Scientist: The target is a DNA-binding MarR family transcriptional regulator, taken here as this sequence: MEQFTAVFIRLASVEQMSFTTLGVLHTLAGSGPMRLSELTASERVTQPAMTPLVTRLERDGLAVRSPDPSDRRAVLVQVTPAGAKVVESRRKERIDRLAALAGRLDPHHRQALAASLPALLEMARLAAQPHDRPTAPLPPAQ

The starting design is an 80-residue minibinder: SSEEWLAVAKVLFHLVRTGFPELKGDPEAIFDLASAILLAIMEEKKKETGDEDLEERVEEAVERLYDEYDGNPEIYKAAQ

Predicted starting complex, target first:
Amino acid sequence: MEQFTAVFIRLASVEQMSFTTLGVLHTLAGSGPMRLSELTASERVTQPAMTPLVTRLERDGLAVRSPDPSDRRAVLVQVTPAGAKVVESRRKERIDRLAALAGRLDPHHRQALAASLPALLEMARLAAQPHDRPTAPLPPAQ
Amino acid sequence: SSEEWLAVAKVLFHLVRTGFPELKGDPEAIFDLASAILLAIMEEKKKETGDEDLEERVEEAVERLYDEYDGNPEIYKAAQ
Repeated sequence: MEQFTAVFIRLASVEQMSFTTLGVLHTLAGSGPMRLSELTASERVTQPAMTPLVTRLERDGLAVRSPDPSDRRAVLVQVTPAGAKVVESRRKERIDRLAALAGRLDPHHRQALAASLPALLEMARLAAQPHDRPTAPLPPAQ
Repeated sequence: SSEEWLAVAKVLFHLVRTGFPELKGDPEAIFDLASAILLAIMEEKKKETGDEDLEERVEEAVERLYDEYDGNPEIYKAAQ
């Protein structure tokens, strides 16, 4: 189990952009240009982790840095048109790769997973119900 | 419907998170494993039913799950 999990995680995760990177691009695409300090606070990522991430995005042509006209000590980060397209397409690409990997699974194991679907649906229905609190019927006010 | 598949995706996310404690600090891996399981289930159901639209509905559900957790560092904090 642990070896399968470690190998699966590596195959699925290493070939895709990380959640943190996609989150940064998504925020920039929605908010427009942001100061690096504002982006760090918004993503709840440390400055040492954010700086190399933005540098990589810039090298890949997905974001750009520019001076803040209102504060020369500050740097603005903004998404490029290529970066905005990446946000849209990377989720589909990740799903497609995971679907291809799932299609290579042993058919008996895939069938066992599918046989669990009714139980998963039941759990989903139970989780959607209000907390189980006895609602003893009150007599009607009249 | 895509709402039912989203609900299943959320259940799978929590089951993977609970059942694979080695993934506790890596929510991206939890998402990927849960999504791969869901897509495997969809593939078998597509073979059984011949429903060509099923793939689109399941892929939409996976994308909506990503939207709920994408860029949300609280998932990482809860893994402590």

What does the site look like?

Colleague: It is mostly helical. Binder helix 1 lies against the target's hydrophobic L117, L120, L121 and M123. Helix 2 runs from target F19 and R94, past F8 and L98, to R110 and L113. Helix 3 meets target R91 and I95. All structures and outcomes here are computed predictions, not measurements. Each variant mutates the binder and is compared with its parent, the best design so far.

Scientist: Is I41L with E59Q predicted to improve on the starting design?

Colleague: No, it's a step backward. Binder I41 rests against target L113, A114 and L117, while binder E59 touches target I95 near the like-charged D96. Glutamine removes that charge and leucine branches differently from isoleucine, but the variant cannot be placed reliably, so the cause stays open.

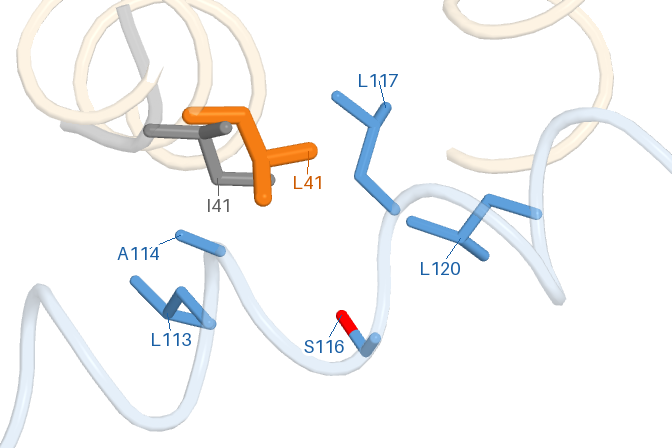
I41L near target L113, A114 and L117, with the old side chain gray, the new one orange and target residues blue. Dashes in these pictures mark polar contacts in a single prediction; the description keeps to bonds found in a majority of the models.

Scientist: Is A36L an upgrade for predicted binding?

Colleague: Yes, it's an upgrade. In binder helix 2, alanine reaches only target F8, whereas leucine also reaches L101 and A102. Filling that hydrophobic space seems to outweigh losses elsewhere, including a hydrogen bond from binder D32 to target S13. This variant becomes the parent.

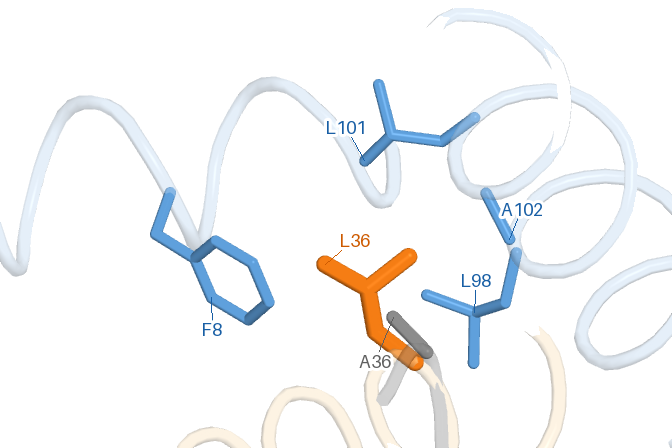
A36L beside target F8, L98, L101 and A102.

Scientist: In which direction does F31I push predicted binding?

Colleague: Nowhere much, so the parent stays. The helix 2 phenylalanine leans on target F19, which isoleucine only grazes, and binder D32 loses touch with target L98. Those contacts apparently matter little in this parent.

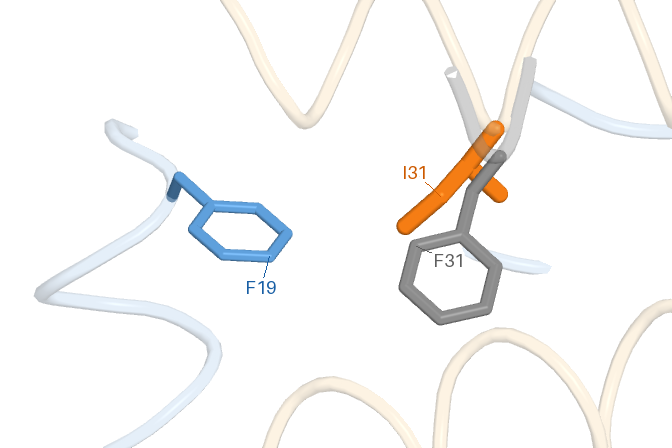
F31I next to target F19.

Scientist: Where does L15R with E44L land relative to the parent?

Colleague: Far below it in the predictions, with no dependable bound arrangement. Binder L15, in helix 1, covers target M123, and binder E44, in helix 2, forms a salt bridge with target R110. One mutation puts charge on a hydrophobic contact and the other removes a charge pair. Either could be responsible.

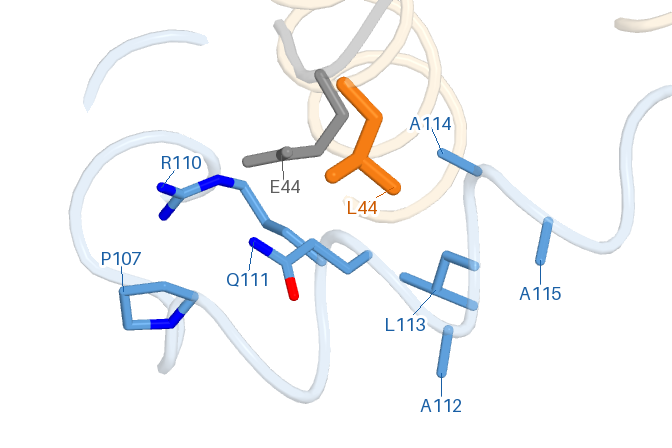
E44L, with the variant laid onto the parent's pose, near target R110, Q111 and A114.

Scientist: Is L36R expected to be an improvement?

Colleague: No, it's a large step backward. The parent's leucine nestles among target F8, L101 and A102. Where arginine would settle is uncertain, but burying a long, charged side chain in that nonpolar patch is probably costly.

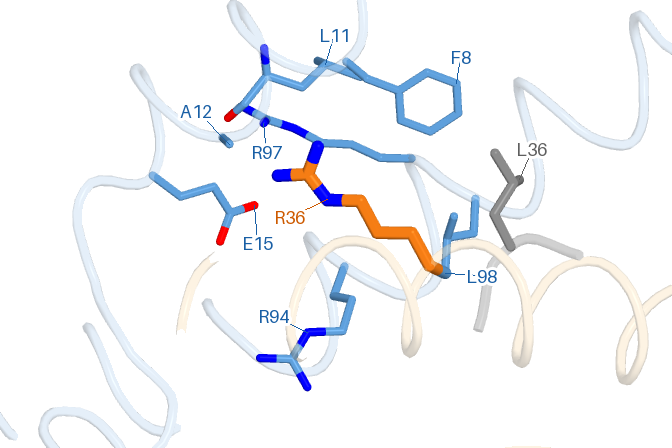
L36R with target F8, E15, R94 and L98.

Scientist: Is L33I with I41T a predicted upgrade?

Colleague: No, it's a steep downgrade, and the modelled placement is unreliable. In helix 2, binder L33 meets target F8, and binder I41 meets target L113, A114 and L117. Isoleucine at 33 adds a branch near the backbone, while threonine at 41 is smaller and more polar. Both could disturb hydrophobic packing, and their effects aren't separated.

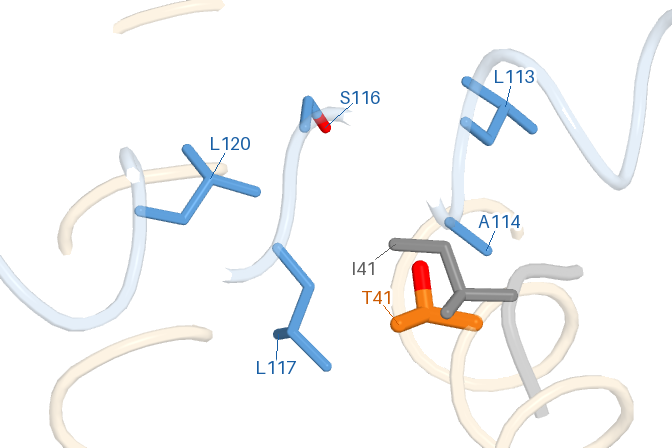
I41T near target L113, A114 and L117.

Scientist: Which way does V11F move modelled binding?

Colleague: Downward. The helix 1 valine touches target M123 and A124. Phenylalanine keeps both and adds target L120, but binder L15 loses its contact with target M123. The ring may crowd out its neighbor, so extra reach at one position can cost the interface overall.

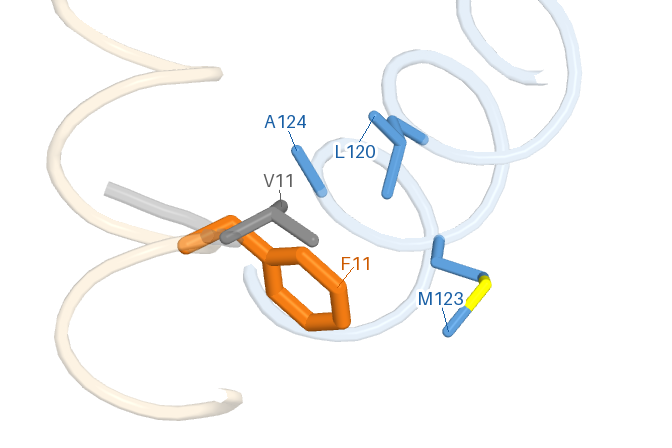
V11F beside target L120, M123 and A124.

Scientist: Where does A40I fall against the parent?

Colleague: It is predicted far below it. Binder A40 sits against target R110, on the contact face of helix 2. A branched side chain may simply not fit there, though the variant gives no trustworthy structure to confirm it.

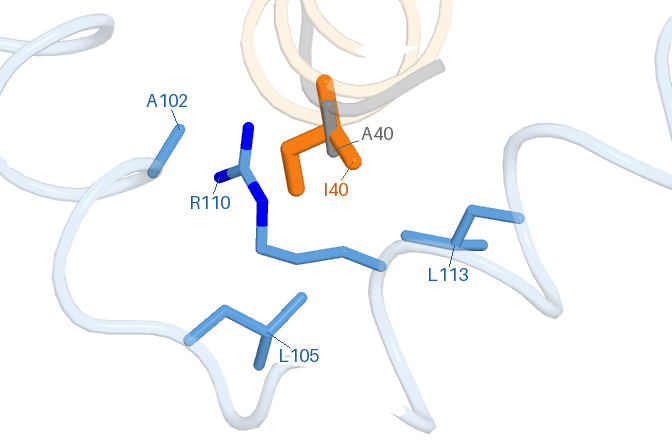
A40I among target A102, L105, R110 and L113.

Scientist: Is E28L with D70V predicted to improve on the parent?

Colleague: Yes, it's an improvement. Binder E28 has a salt bridge to target R94 and a hydrogen bond to the target's F19 backbone; leucine trades these for packing against the same residues. In helix 3, binder D70 pairs with target R91, whereas valine just brushes target F19. Binder F31 also gains contact with target R94, and binder E43 with target R110. Less charge around that aromatic ring may help, but neither mutation can take sole credit. Both carry forward.

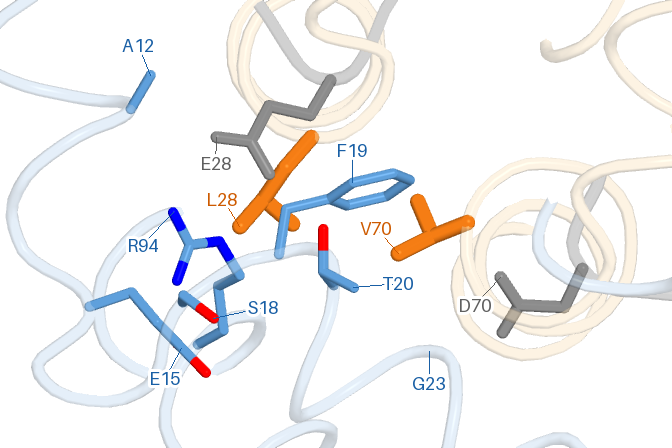
E28L and D70V with target S18, F19, G23 and R94.

Scientist: Is L28E with A40V an upgrade in the predictions?

Colleague: No, it's a severe downgrade, with no clear docking position. In the parent, binder L28 touches target F19 and R94, and binder A40 touches target R110. Earlier parents accommodate glutamate at 28, while valine at 40 echoes A40I. That points toward crowding at 40, without isolating it.

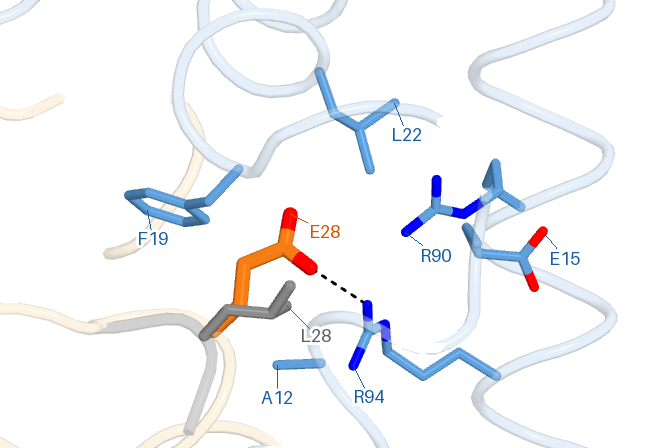
L28E near target E15, F19, R90 and R94.

Scientist: In which direction does E43W push computed binding?

Colleague: It stays about put. Binder E43, in helix 2, touches target R110, and tryptophan keeps that contact while reaching target G103. The added surface seems to offer little, and the mutation isn't kept.

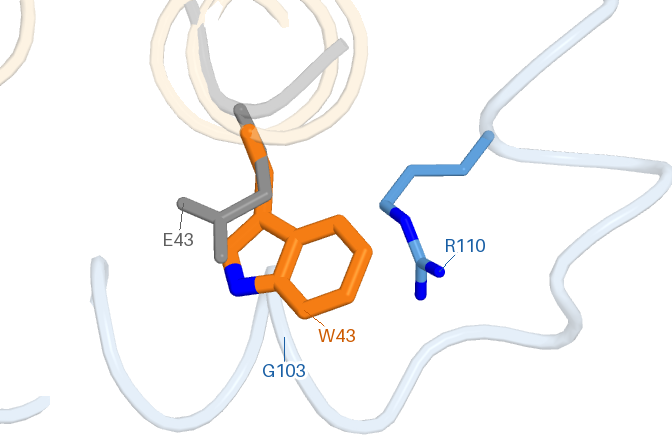
E43W beside target G103 and R110.

Scientist: Where does Y69L land?

Colleague: Above the parent in the predictions, and it carries forward. The helix 3 tyrosine makes no consistent contact with the target, but leucine settles against target F19. Binder V70 also gains target H26, while binder E43 slips from target R110. The smaller nonpolar side chain probably fits better beside the target's ring.

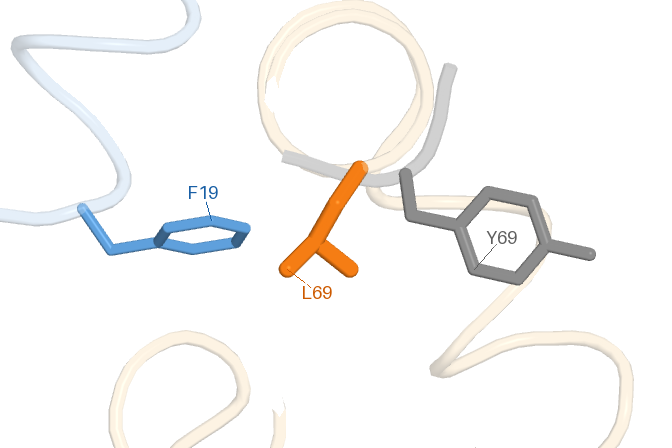
Y69L next to target F19.

Scientist: Is A78S predicted to be an improvement?

Colleague: No, it's roughly equal. Neither alanine nor serine at this binder loop position engages the target steadily, so the added hydroxyl presumably has little to act on. The parent is unchanged.

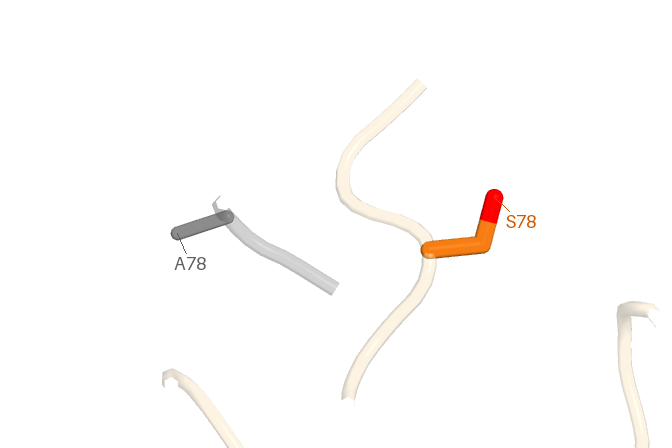
A78S, with the old binder laid onto the new pose and no target residue close enough to draw.

Scientist: Is D32V an upgrade for expected binding?

Colleague: No, it's a major downgrade. Binder D32, in helix 2, lies against target F8 and L98 and forms a salt bridge with target R94. Valine cannot pair with arginine, which may explain the loss despite the hydrophobic neighbors. Its own placement is too uncertain to interpret.

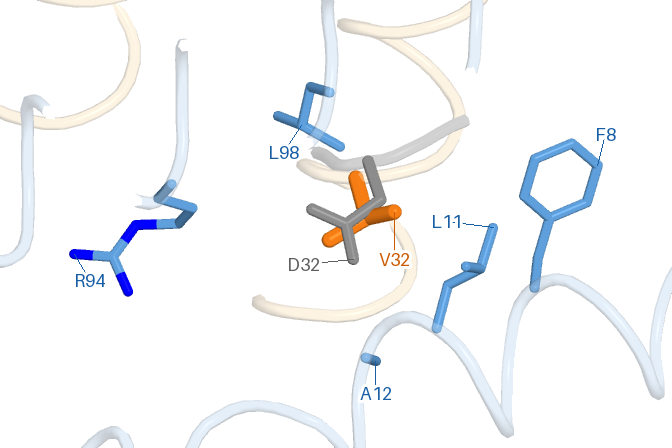
D32V among target F8, A12, R94 and L98.

Scientist: Which way does L28Y with E43G push predicted binding?

Colleague: Downward. Tyrosine keeps leucine's contact with target F19 but loses R94, and glycine gives up a light touch on target R110. Binder A40 also parts from target R110, and binder L69 from target F19. The bulky ring could displace its neighbors, or glycine could loosen helix 2.

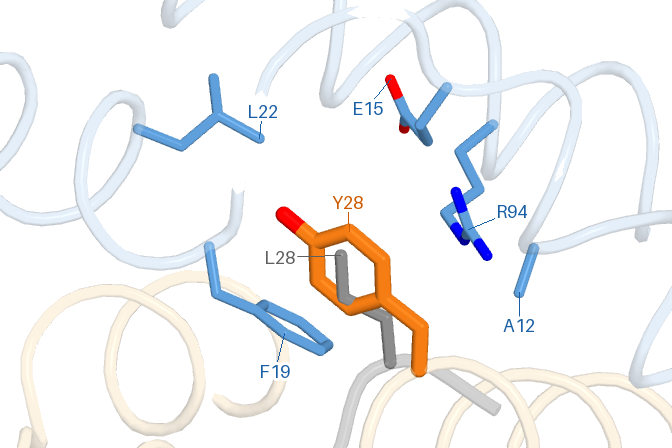
L28Y near target F19, L22 and R94.

Scientist: Where does V70S stand relative to the parent?

Colleague: Below it, as modelled. In this parent, binder V70 spans target F19, L22 and H26, and serine retains only H26. The two lost partners are hydrophobic, suggesting that this spot prefers a nonpolar side chain.

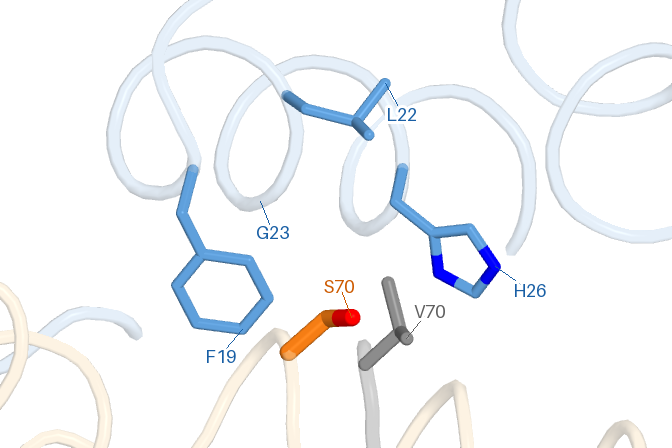
V70S beside target F19, L22, G23 and H26.

Scientist: Is L12V with F31I expected to improve on the parent?

Colleague: No, it's a step backward. Valine still touches target L120 from helix 1, while binder position 31 switches from target R94 to F19. Binder S35 gains a hydrogen bond to target R94, but binder L28, L33 and I37 lose target R94, F4 and L113, respectively. F31I is about neutral in an earlier parent, which casts suspicion on the shorter side chain at 12, though the surroundings of 31 now differ.

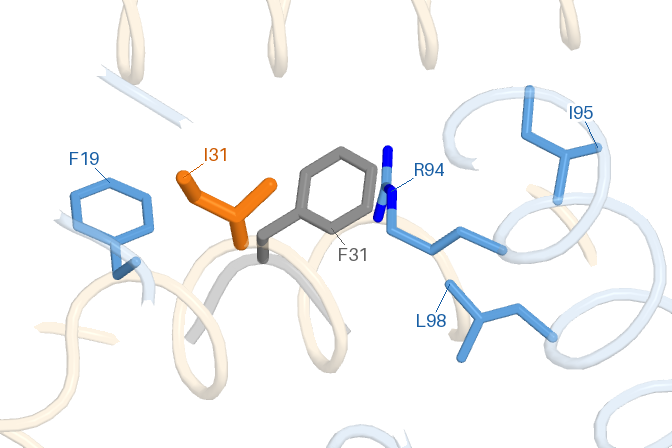
F31I with target F19, R94, I95 and L98.

Scientist: Is L28E with E59R a predicted upgrade?

Colleague: Yes, it's an upgrade, and it becomes the parent. Binder E59 has no steady partner, whereas arginine reaches from helix 3 to form a salt bridge with target D96. Glutamate at 28 keeps leucine's contacts with target F19 and R94, adds S18 and hydrogen-bonds to the F19 backbone. Binder F31 and Y66 also gain contact with target F19. Better charge matching and the backbone bond may both contribute.

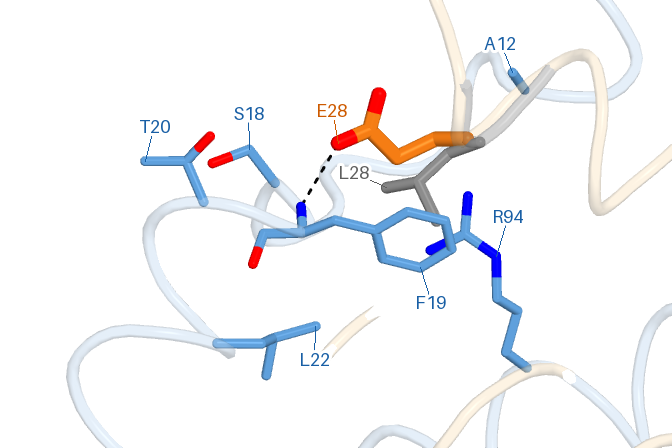
L28E beside target S18, F19, T20 and R94.

Scientist: In which direction does L12W with L39I push modelled binding?

Colleague: Downward. Tryptophan touches target L120, as leucine does. In helix 2, isoleucine keeps target L98 and A99 and adds A102. These contacts don't explain the decline, and neither mutation is kept.

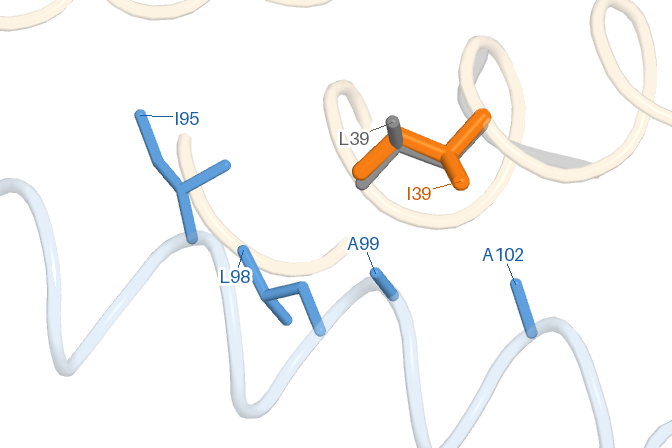
L39I near target I95, L98, A99 and A102.

Scientist: Which design comes out best overall?

Colleague: The one carrying A36L, E59R, Y69L and D70V, with position 28 back at glutamate. It is predicted to be far better than the start, and its interface is modelled with confidence. Its sequence is: SSEEWLAVAKVLFHLVRTGFPELKGDPEAIFDLASLILLAIMEEKKKETGDEDLEERVREAVERLYDELVGNPEIYKAAQ

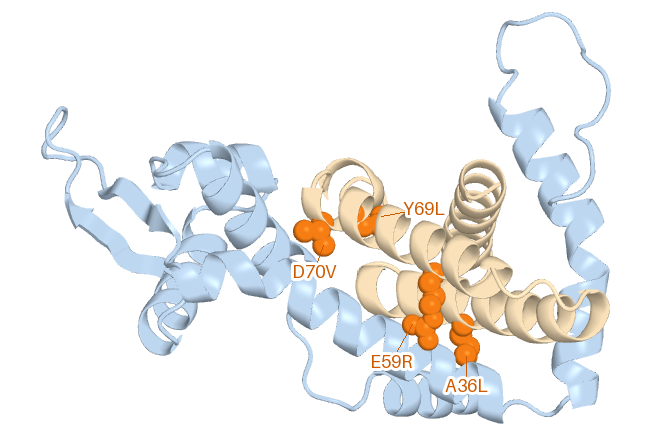
The whole final complex, with the target pale blue, the binder pale orange and side chains that differ from the start as orange spheres.

Scientist: So what does this target want from a binder?

Colleague: The predictions favor closely fitted hydrophobic side chains, flanked by matched charges. On binder helix 2, that means leucine at 36 against target L101 and A102, a small alanine at 40, and the existing L33 and I41. On helix 1, binder W5, V8, V11, L12 and L15 cover the target's stretch from L117 to A124. On helix 3, they favor modest nonpolar residues at 69 and 70, which join binder F31 and Y66 around target F19.

The favored design pairs binder D32 with target R94, binder E44 with target R110, binder R59 with target D96 and binder D67 with target R91, although only D32 is tested alone. Binder position 28 accommodates leucine or glutamate, the latter bonding to the target's backbone.

The predictions argue against arginine at binder position 36, branched bulk at 40, phenylalanine at 11, valine at 32 and serine at 70. Tryptophan at 43 and serine at 78 make little difference.